# Side-chain swaps in a minibinder against an Actinomycetes acyltransferase

The target is an acyltransferase from Actinomycetes, or possibly one domain of it: MTVGEDCRILSYQVSAEPWLVTIGDGVTVSSDVLFITHDGAGWLFRDRSTGDRAYRYAPISIGRDCFIGARAVLMPGVRVGDGSVIAAGSVVHRSVPAGVIVGGNPARIISTTDAFARKVGSWRRTTDQRGKTYRDRVDSIVDNHFLPDLVPPDR

The starting binder has 86 residues: NEIIDQLQKNLSKLESLLEKMQKNGFSEEDIQRVLALIAEVKAARAFAHQKEGLLTPAEEKEINELYKRVFIVVMEINALDYARNN

Structure prediction before any mutation:
Amino acid sequence: MTVGEDCRILSYQVSAEPWLVTIGDGVTVSSDVLFITHDGAGWLFRDRSTGDRAYRYAPISIGRDCFIGARAVLMPGVRVGDGSVIAAGSVVHRSVPAGVIVGGNPARIISTTDAFARKVGSWRRTTDQRGKTYRDRVDSIVDNHFLPDLVPPDR
Amino acid sequence: NEIIDQLQKNLSKLESLLEKMQKNGFSEEDIQRVLALIAEVKAARAFAHQKEGLLTPAEEKEINELYKRVFIVVMEINALDYARNN
């Protein structure tokens, strides 16, 4: 297994084949991310007398400077291109190009990392924090605006 | 505090892993490797408590390297355990 420099890894859920996982430099892996490097669903089509069946093992590759959101699931054979963001709770069953934000189950491209960088520019900074306790420091920069409501789909 | 909470999660995971290793007859060398890592995580958690989570960039980098070592060790031990059962 290969894990690059300057990573922040907050998960410890791994597949039985950790050598199939490659993580580039500067990657953040948030909590409860699941790497799946095999697929045993061929059991459904097994030879009933022998148990012989198709079985799939495939690598997972995370490019440099990626952010993998909490509780994301990465399926066997997924490559995440450099500088991409996987939104929390996403199920990634296709490879992700460089410089995009993907989300959902199944995951789809929802924006670009460049667009997200502009949005992040309006956020408060960690150096803006004030207070003695952790709670005071958090409260000093908390954004009290709730997100807008979901919009119904067209039609 | 997010760093303190994450170090506690790592500690709980390593302790659970150690218990599994002892049941499954892992070598003393592997057990000592995990025990040393548990001690390191405990020390880091105590340090983070003393700092009330106000770590310098260099201190935070050391904590991130500890997270990486925990991740690698957990993955390696789980792979060895799987191989021993197959």

The site consists mostly of loops near the target's N-terminus. It offers nonpolar and aromatic side chains (M1, V3, I9, L10, Y12, V14, A16) beside charged ones (E5, D6, R8). The target also contributes I23 from a strand, and P18, Y134 and R137 from helices. The binder meets this surface with helix 1, helix 3 and loop residues.

All structures and binding effects here are computed, and would need experiments to confirm them.

## Candidate 1: N78D

The model estimates that N78D leaves binding about the same. In binder helix 3, N78 only grazes target V14, and aspartate makes no lasting contact, so there seems little to gain or lose. The starting design stays.

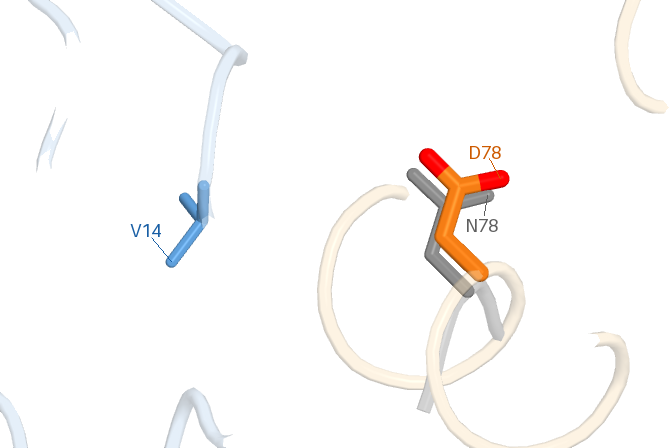
N78D near target V14, with the old side chain gray, the new one orange and the target's residues blue. In every panel, a dashed line is a polar contact in that particular model; the text goes by what most predictions agree on, which may be fewer bonds.

## Candidate 2: N1M, E2D and K13E

If N1M, E2D and K13E are applied, binding is predicted to rise. The binder's first two residues originally just brush target Y134. Now the methionine rests on target L10, a plausible hydrophobic match, and the aspartate lies against Y134. Position 13, in helix 1, reverses its charge but stays against target Y12. No swap can be credited alone, and all three enter the best design so far.

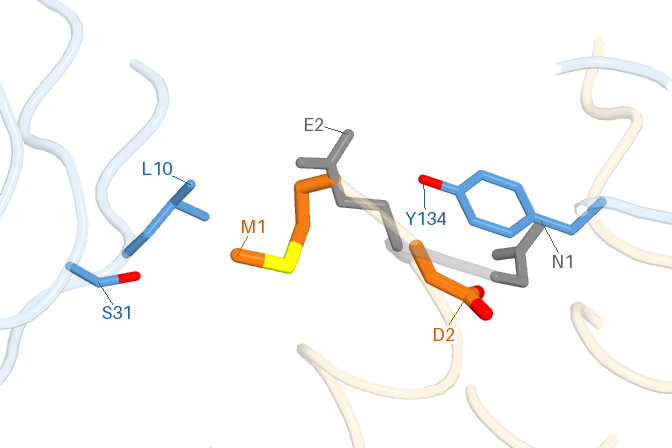
N1M and E2D near target L10, S31 and Y134, with the old binder laid onto the new pose.

## Candidate 3: K9R, E52Q and Y82H

In the K9R, E52Q and Y82H variant, modelled binding is stronger than in the best design so far. In helix 1, arginine just reaches target Y12 and S31, where lysine had no stable partner. Loop position 52 keeps its backbone hydrogen bond to target R137, and position 82 in helix 3 still meets target A16. These small differences do not clearly explain the gain. All three swaps carry forward.

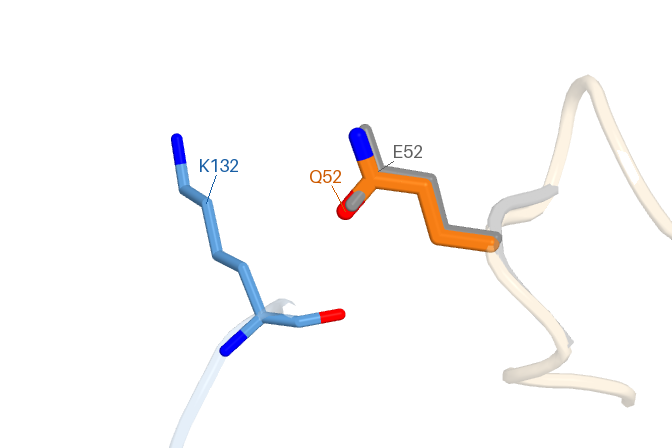
E52Q beside target K132.

## Candidate 4: D2G, F71N and M75F

The binder bearing D2G, F71N and M75F is predicted to hold the target far less well, and it cannot be placed reliably. Beforehand, binder D2 touches target Y134. In helix 3, F71 nestles among target M1, V3, I9, S11, Y12, V14 and I23, while M75 covers target M1, Y12, V14 and P18. A polar asparagine probably suits this greasy patch poorly, though the other swaps may also hurt. None is kept.

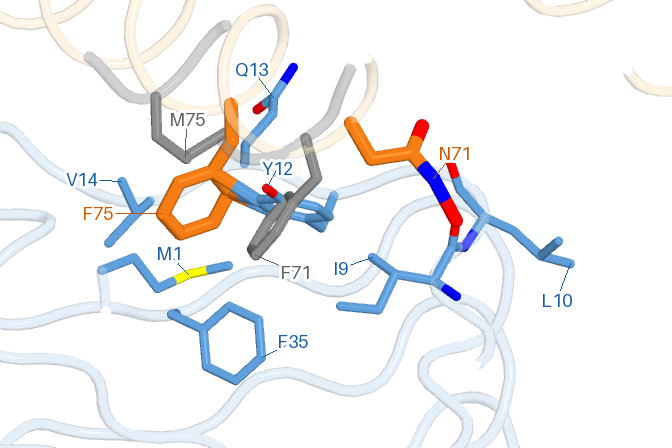
F71N and M75F among target M1, I9, Y12 and V14.

## Candidate 5: N10V, E13L and K68I

For N10V, E13L and K68I, the computed verdict is strongly destabilizing, with no dependable bound structure. Before the swaps, binder N10 skims target Y12, E13 leans on that ring, and K68 in helix 3 hydrogen-bonds to the backbone of target V3 and G4. An isoleucine side chain cannot donate those bonds, which is one possible cause. The set is dropped.

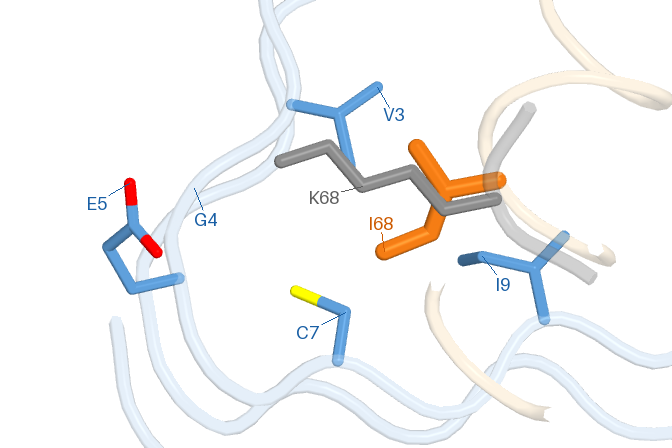
K68I near target V3, G4 and E5.

## Candidate 6: M75I

Once M75I is in the sequence, affinity is expected to be higher. Isoleucine retains methionine's contacts with target M1, Y12, V14 and P18, and adds Q13. Elsewhere, binder N10 and V70 settle against target Y12, and N10 gains a backbone hydrogen bond to it. The shorter, branched side chain may let both helices seat better. This becomes the best design so far.

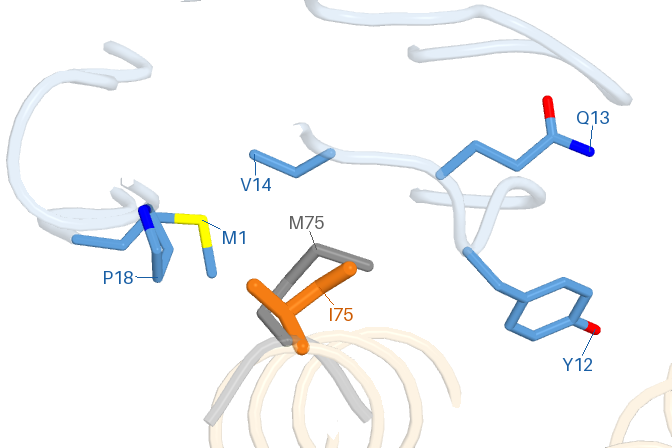
M75I among target M1, Y12, Q13, V14 and P18.

## Candidate 7: Y67Q

The model estimates that Y67Q greatly diminishes binding. The helix 3 tyrosine lies against target L10, whereas glutamine only grazes target I9 and L10. Binder Q6 and N10 also lose hydrogen bonds to target Y12, and N10 no longer rests against it. The broad ring probably both covers the leucine and helps position helix 1. Y67 stays.

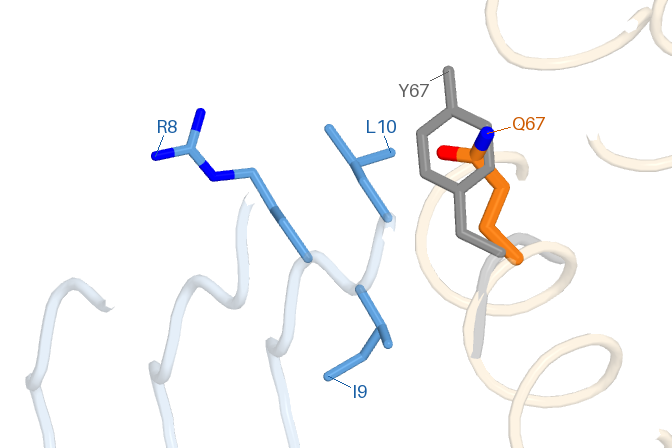
Y67Q beside target R8, I9 and L10.

## Candidate 8: E13D, K68M and F71T

If E13D, K68M and F71T are applied, predicted binding falls steeply, leaving no trustworthy pose. The swaps shorten a side chain touching target Y12, remove the amine bonded to target V3 and G4, and take the ring out of the hydrophobic patch. Any of these could contribute, and none is retained.

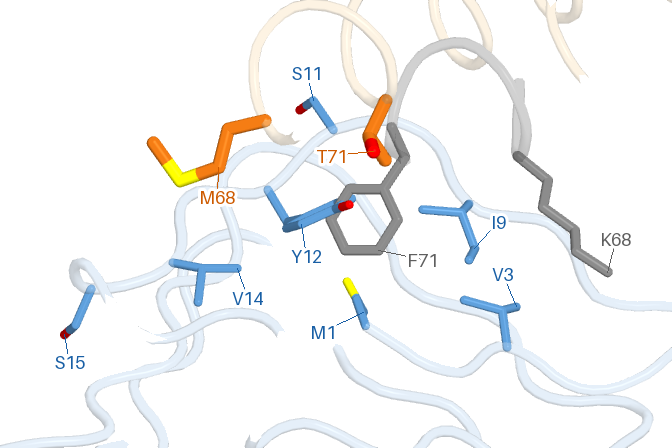
F71T and K68M near target M1, V3, I9 and Y12.

## Candidate 9: N10K, F71Y and A79D

In the N10K, F71Y and A79D variant, computed binding is far weaker and the binder's placement is uncertain. Lysine replaces the asparagine bonded to target Y12, and tyrosine brings a hydroxyl to the hydrophobic patch. Aspartate puts a charge in helix 3 where alanine meets target P18. Burying polar groups may be costly, but the effects cannot be separated. All are discarded.

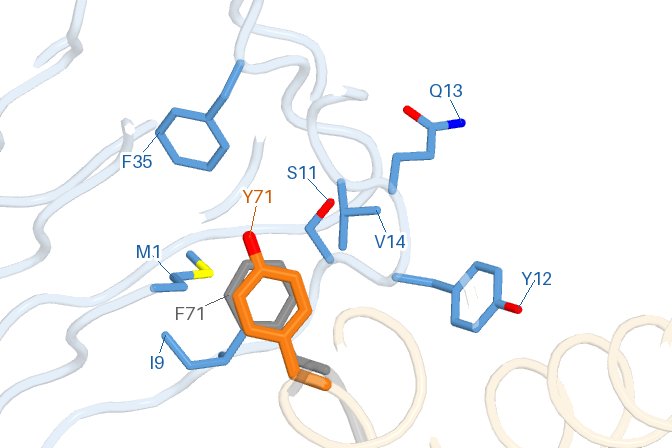
F71Y among target M1, I9, Y12, V14 and F35.

## Candidate 10: N10L

The binder bearing N10L is expected to stick far worse than the best design so far, and no reliable complex emerges. N10 fits against target Y12 and hydrogen-bonds to it through both backbone and side chain. Leucine is somewhat bulkier and lacks the amide, so this lone swap suggests that a compact polar partner matters here. N10 stays.

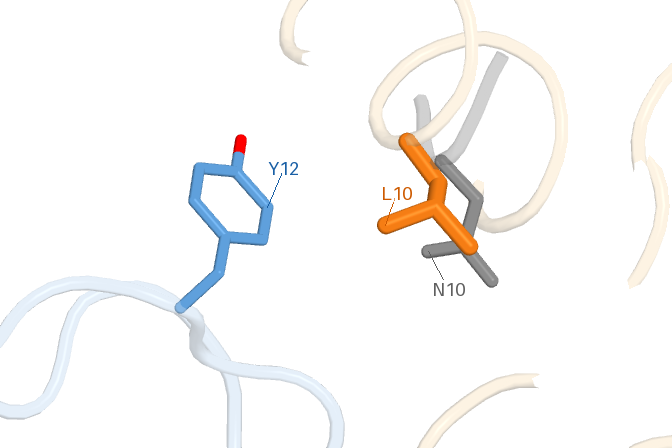
N10L beside target Y12.

## Candidate 11: Q6M, I72L and I75L

For Q6M, I72L and I75L, the predicted verdict is a large loss of binding, with the new contacts unresolved. In helix 1, methionine gives up the amide of Q6, which touches target L10 and hydrogen-bonds to Y12. In helix 3, the leucines shift the branch point of side chains fitted against target V3 and the surface around target V14. Either polarity or shape could be responsible. The set is dropped.

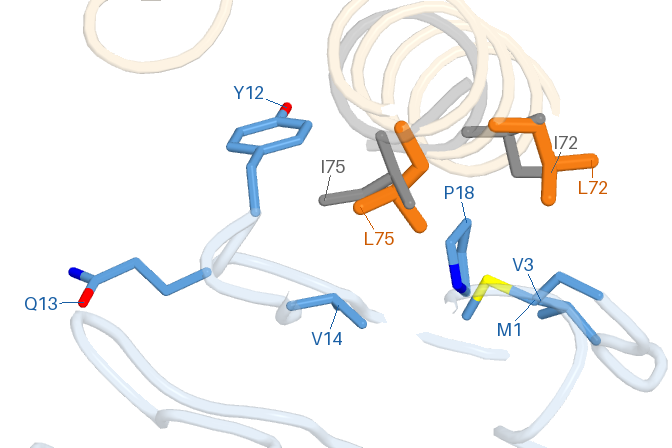
I75L and I72L near target M1, V3, V14 and P18.

## Candidate 12: D2S, Q52L and F71L

Once D2S, Q52L and F71L are in place, modelled affinity is lower. Binder S2 still meets target Y134, and L52 keeps the backbone bond to target R137 while reaching K132. Binder L71 holds target M1, I9 and Y12 but loses S11, V14 and I23. A bond from N10 to target Y12 also goes, as do the K68 bond and I72 contact with target V3. Leucine may underfill the patch, though it is not tested alone. None is kept.

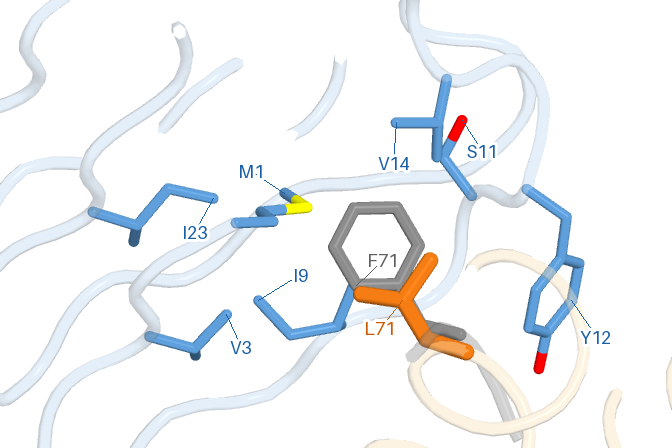
F71L among target M1, I9, S11, Y12, V14 and I23.

## Candidate 13: I75V

The model estimates that I75V boosts binding. Valine keeps target M1, V14 and P18 while giving up Y12 and Q13, so added contact does not explain the gain. The progression from methionine to isoleucine to valine suggests a tight space that suits a small, beta-branched residue. V75 joins the best design so far.

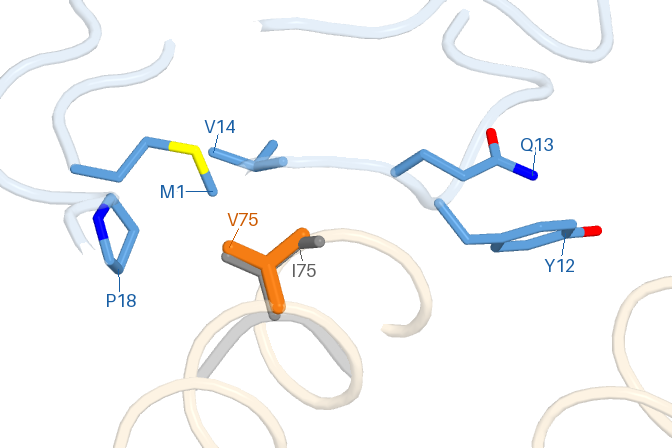
I75V among target M1, Y12, Q13, V14 and P18.

## Candidate 14: E13K, E29K and V75M

If E13K, E29K and V75M are applied, binding is expected to drop sharply. Binder K13 adds a hydrogen bond to the backbone of target Y12, position 29 in helix 2 still has no regular partner, and M75 touches the same residues as valine. However, binder Q6 trades its bond to target Y12 for one to the L10 backbone, R9 loses a bond to target S31, and N10 loses its backbone bond to target Y12. The longer methionine may disturb the seating, although the charge reversals could also matter. The swaps are rejected.

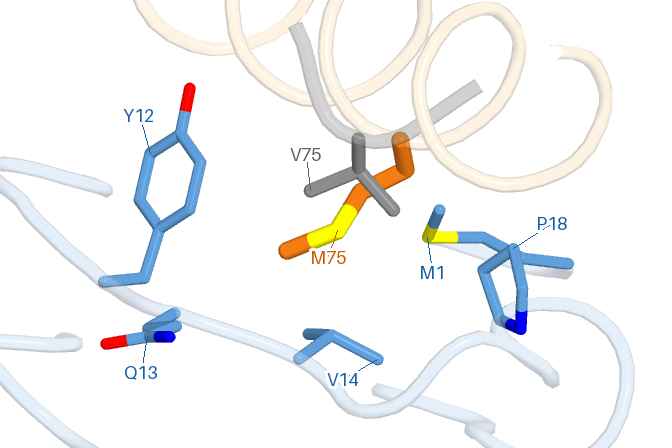
V75M near target M1, V14 and P18.

## Candidate 15: Q52L, N64D and E65D

In the Q52L, N64D and E65D variant, predicted binding is about as strong as in the best design so far. Position 52 retains its backbone bond to target R137. In helix 3, D64 replaces a hydrogen bond to target R8 with a salt bridge, and position 65 loses a faint contact with target D6. The ion pair may barely repay the cost of shedding water. Nothing is carried forward.

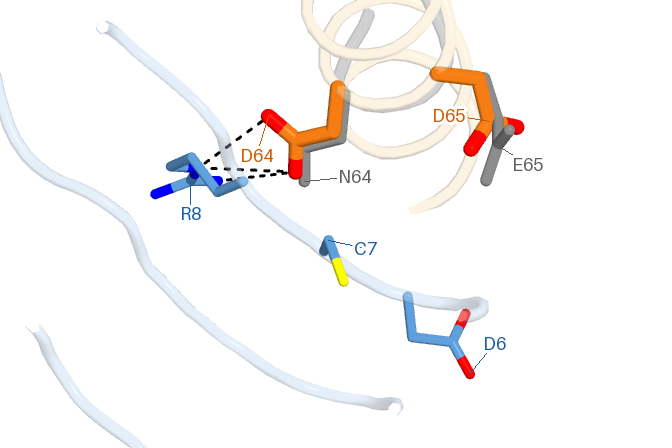
N64D and E65D near target D6, C7 and R8.

## Candidate 16: A79I

The binder bearing A79I is predicted to stick less well. Isoleucine adds target A16 to alanine's contact with P18, but binder R9 loses its bond to target S31, and I72 leaves target V3. Extra bulk here probably shifts the binder at the expense of contacts elsewhere. A79 stays.

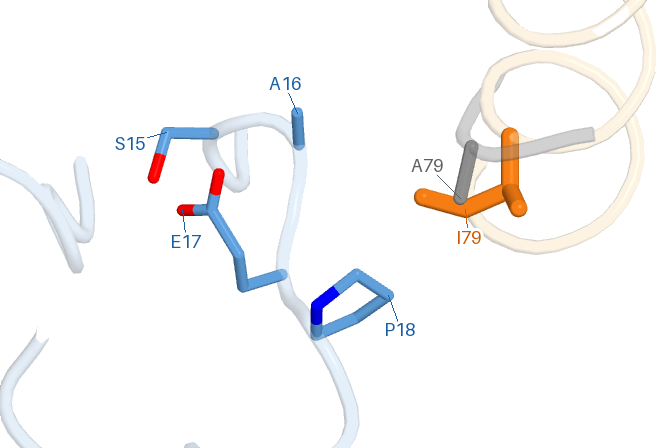
A79I beside target S15, A16, E17 and P18.

## Candidate 17: L54E, E65Y and F71Y

For L54E, E65Y and F71Y, the computed verdict is destabilizing. Binder loop position 54 stays against target R137 and adds a salt bridge, while Y65 loses the light touch on target D6. Y71 keeps much of the phenylalanine's patch but loses target V3 and I23, and the bond from R9 to target S31 disappears. The hydroxyl may keep the ring from seating fully, though its effect is not isolated. None is kept.

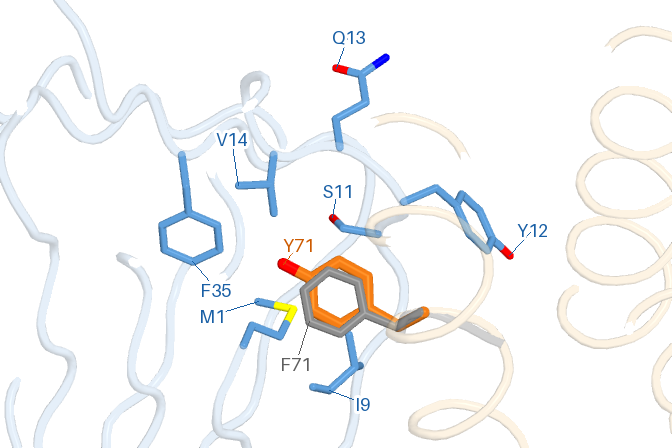
F71Y among target M1, I9, S11, Y12 and V14.

## The final design

Candidate 13 is the overall best, with far better predicted binding than the start. It carries N1M, E2D, K9R, K13E, E52Q, M75V and Y82H.

Its sequence: MDIIDQLQRNLSELESLLEKMQKNGFSEEDIQRVLALIAEVKAARAFAHQKQGLLTPAEEKEINELYKRVFIVVVEINALDHARNN

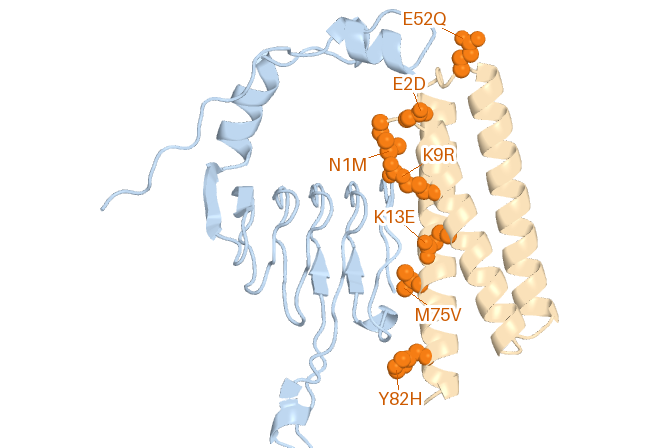
The final complex, with the target pale blue, the binder pale orange and side chains that differ from the start as orange spheres.

## What this target wants

The predictions favor a closely fitted, largely nonpolar face on binder helix 3. Single swaps support an aromatic Y67 against target L10, a small branched V75 against target M1, V14 and P18, and a tiny A79 against target P18. Phenylalanine appears best at 71, and K68 supplies hydrogen bonds to the target backbone, although both positions are changed only alongside others.

On helix 1, the predictions favor polar partners around target Y12, most clearly N10, accompanied by Q6 and E13, with R9 bonding to target S31.

They argue against extra bulk at binder positions 75 and 79, loss of the ring at 67, smaller or more polar residues at 71, and leucine at 10. Candidates that add salt bridges to target R8 or R137 show no net predicted gain.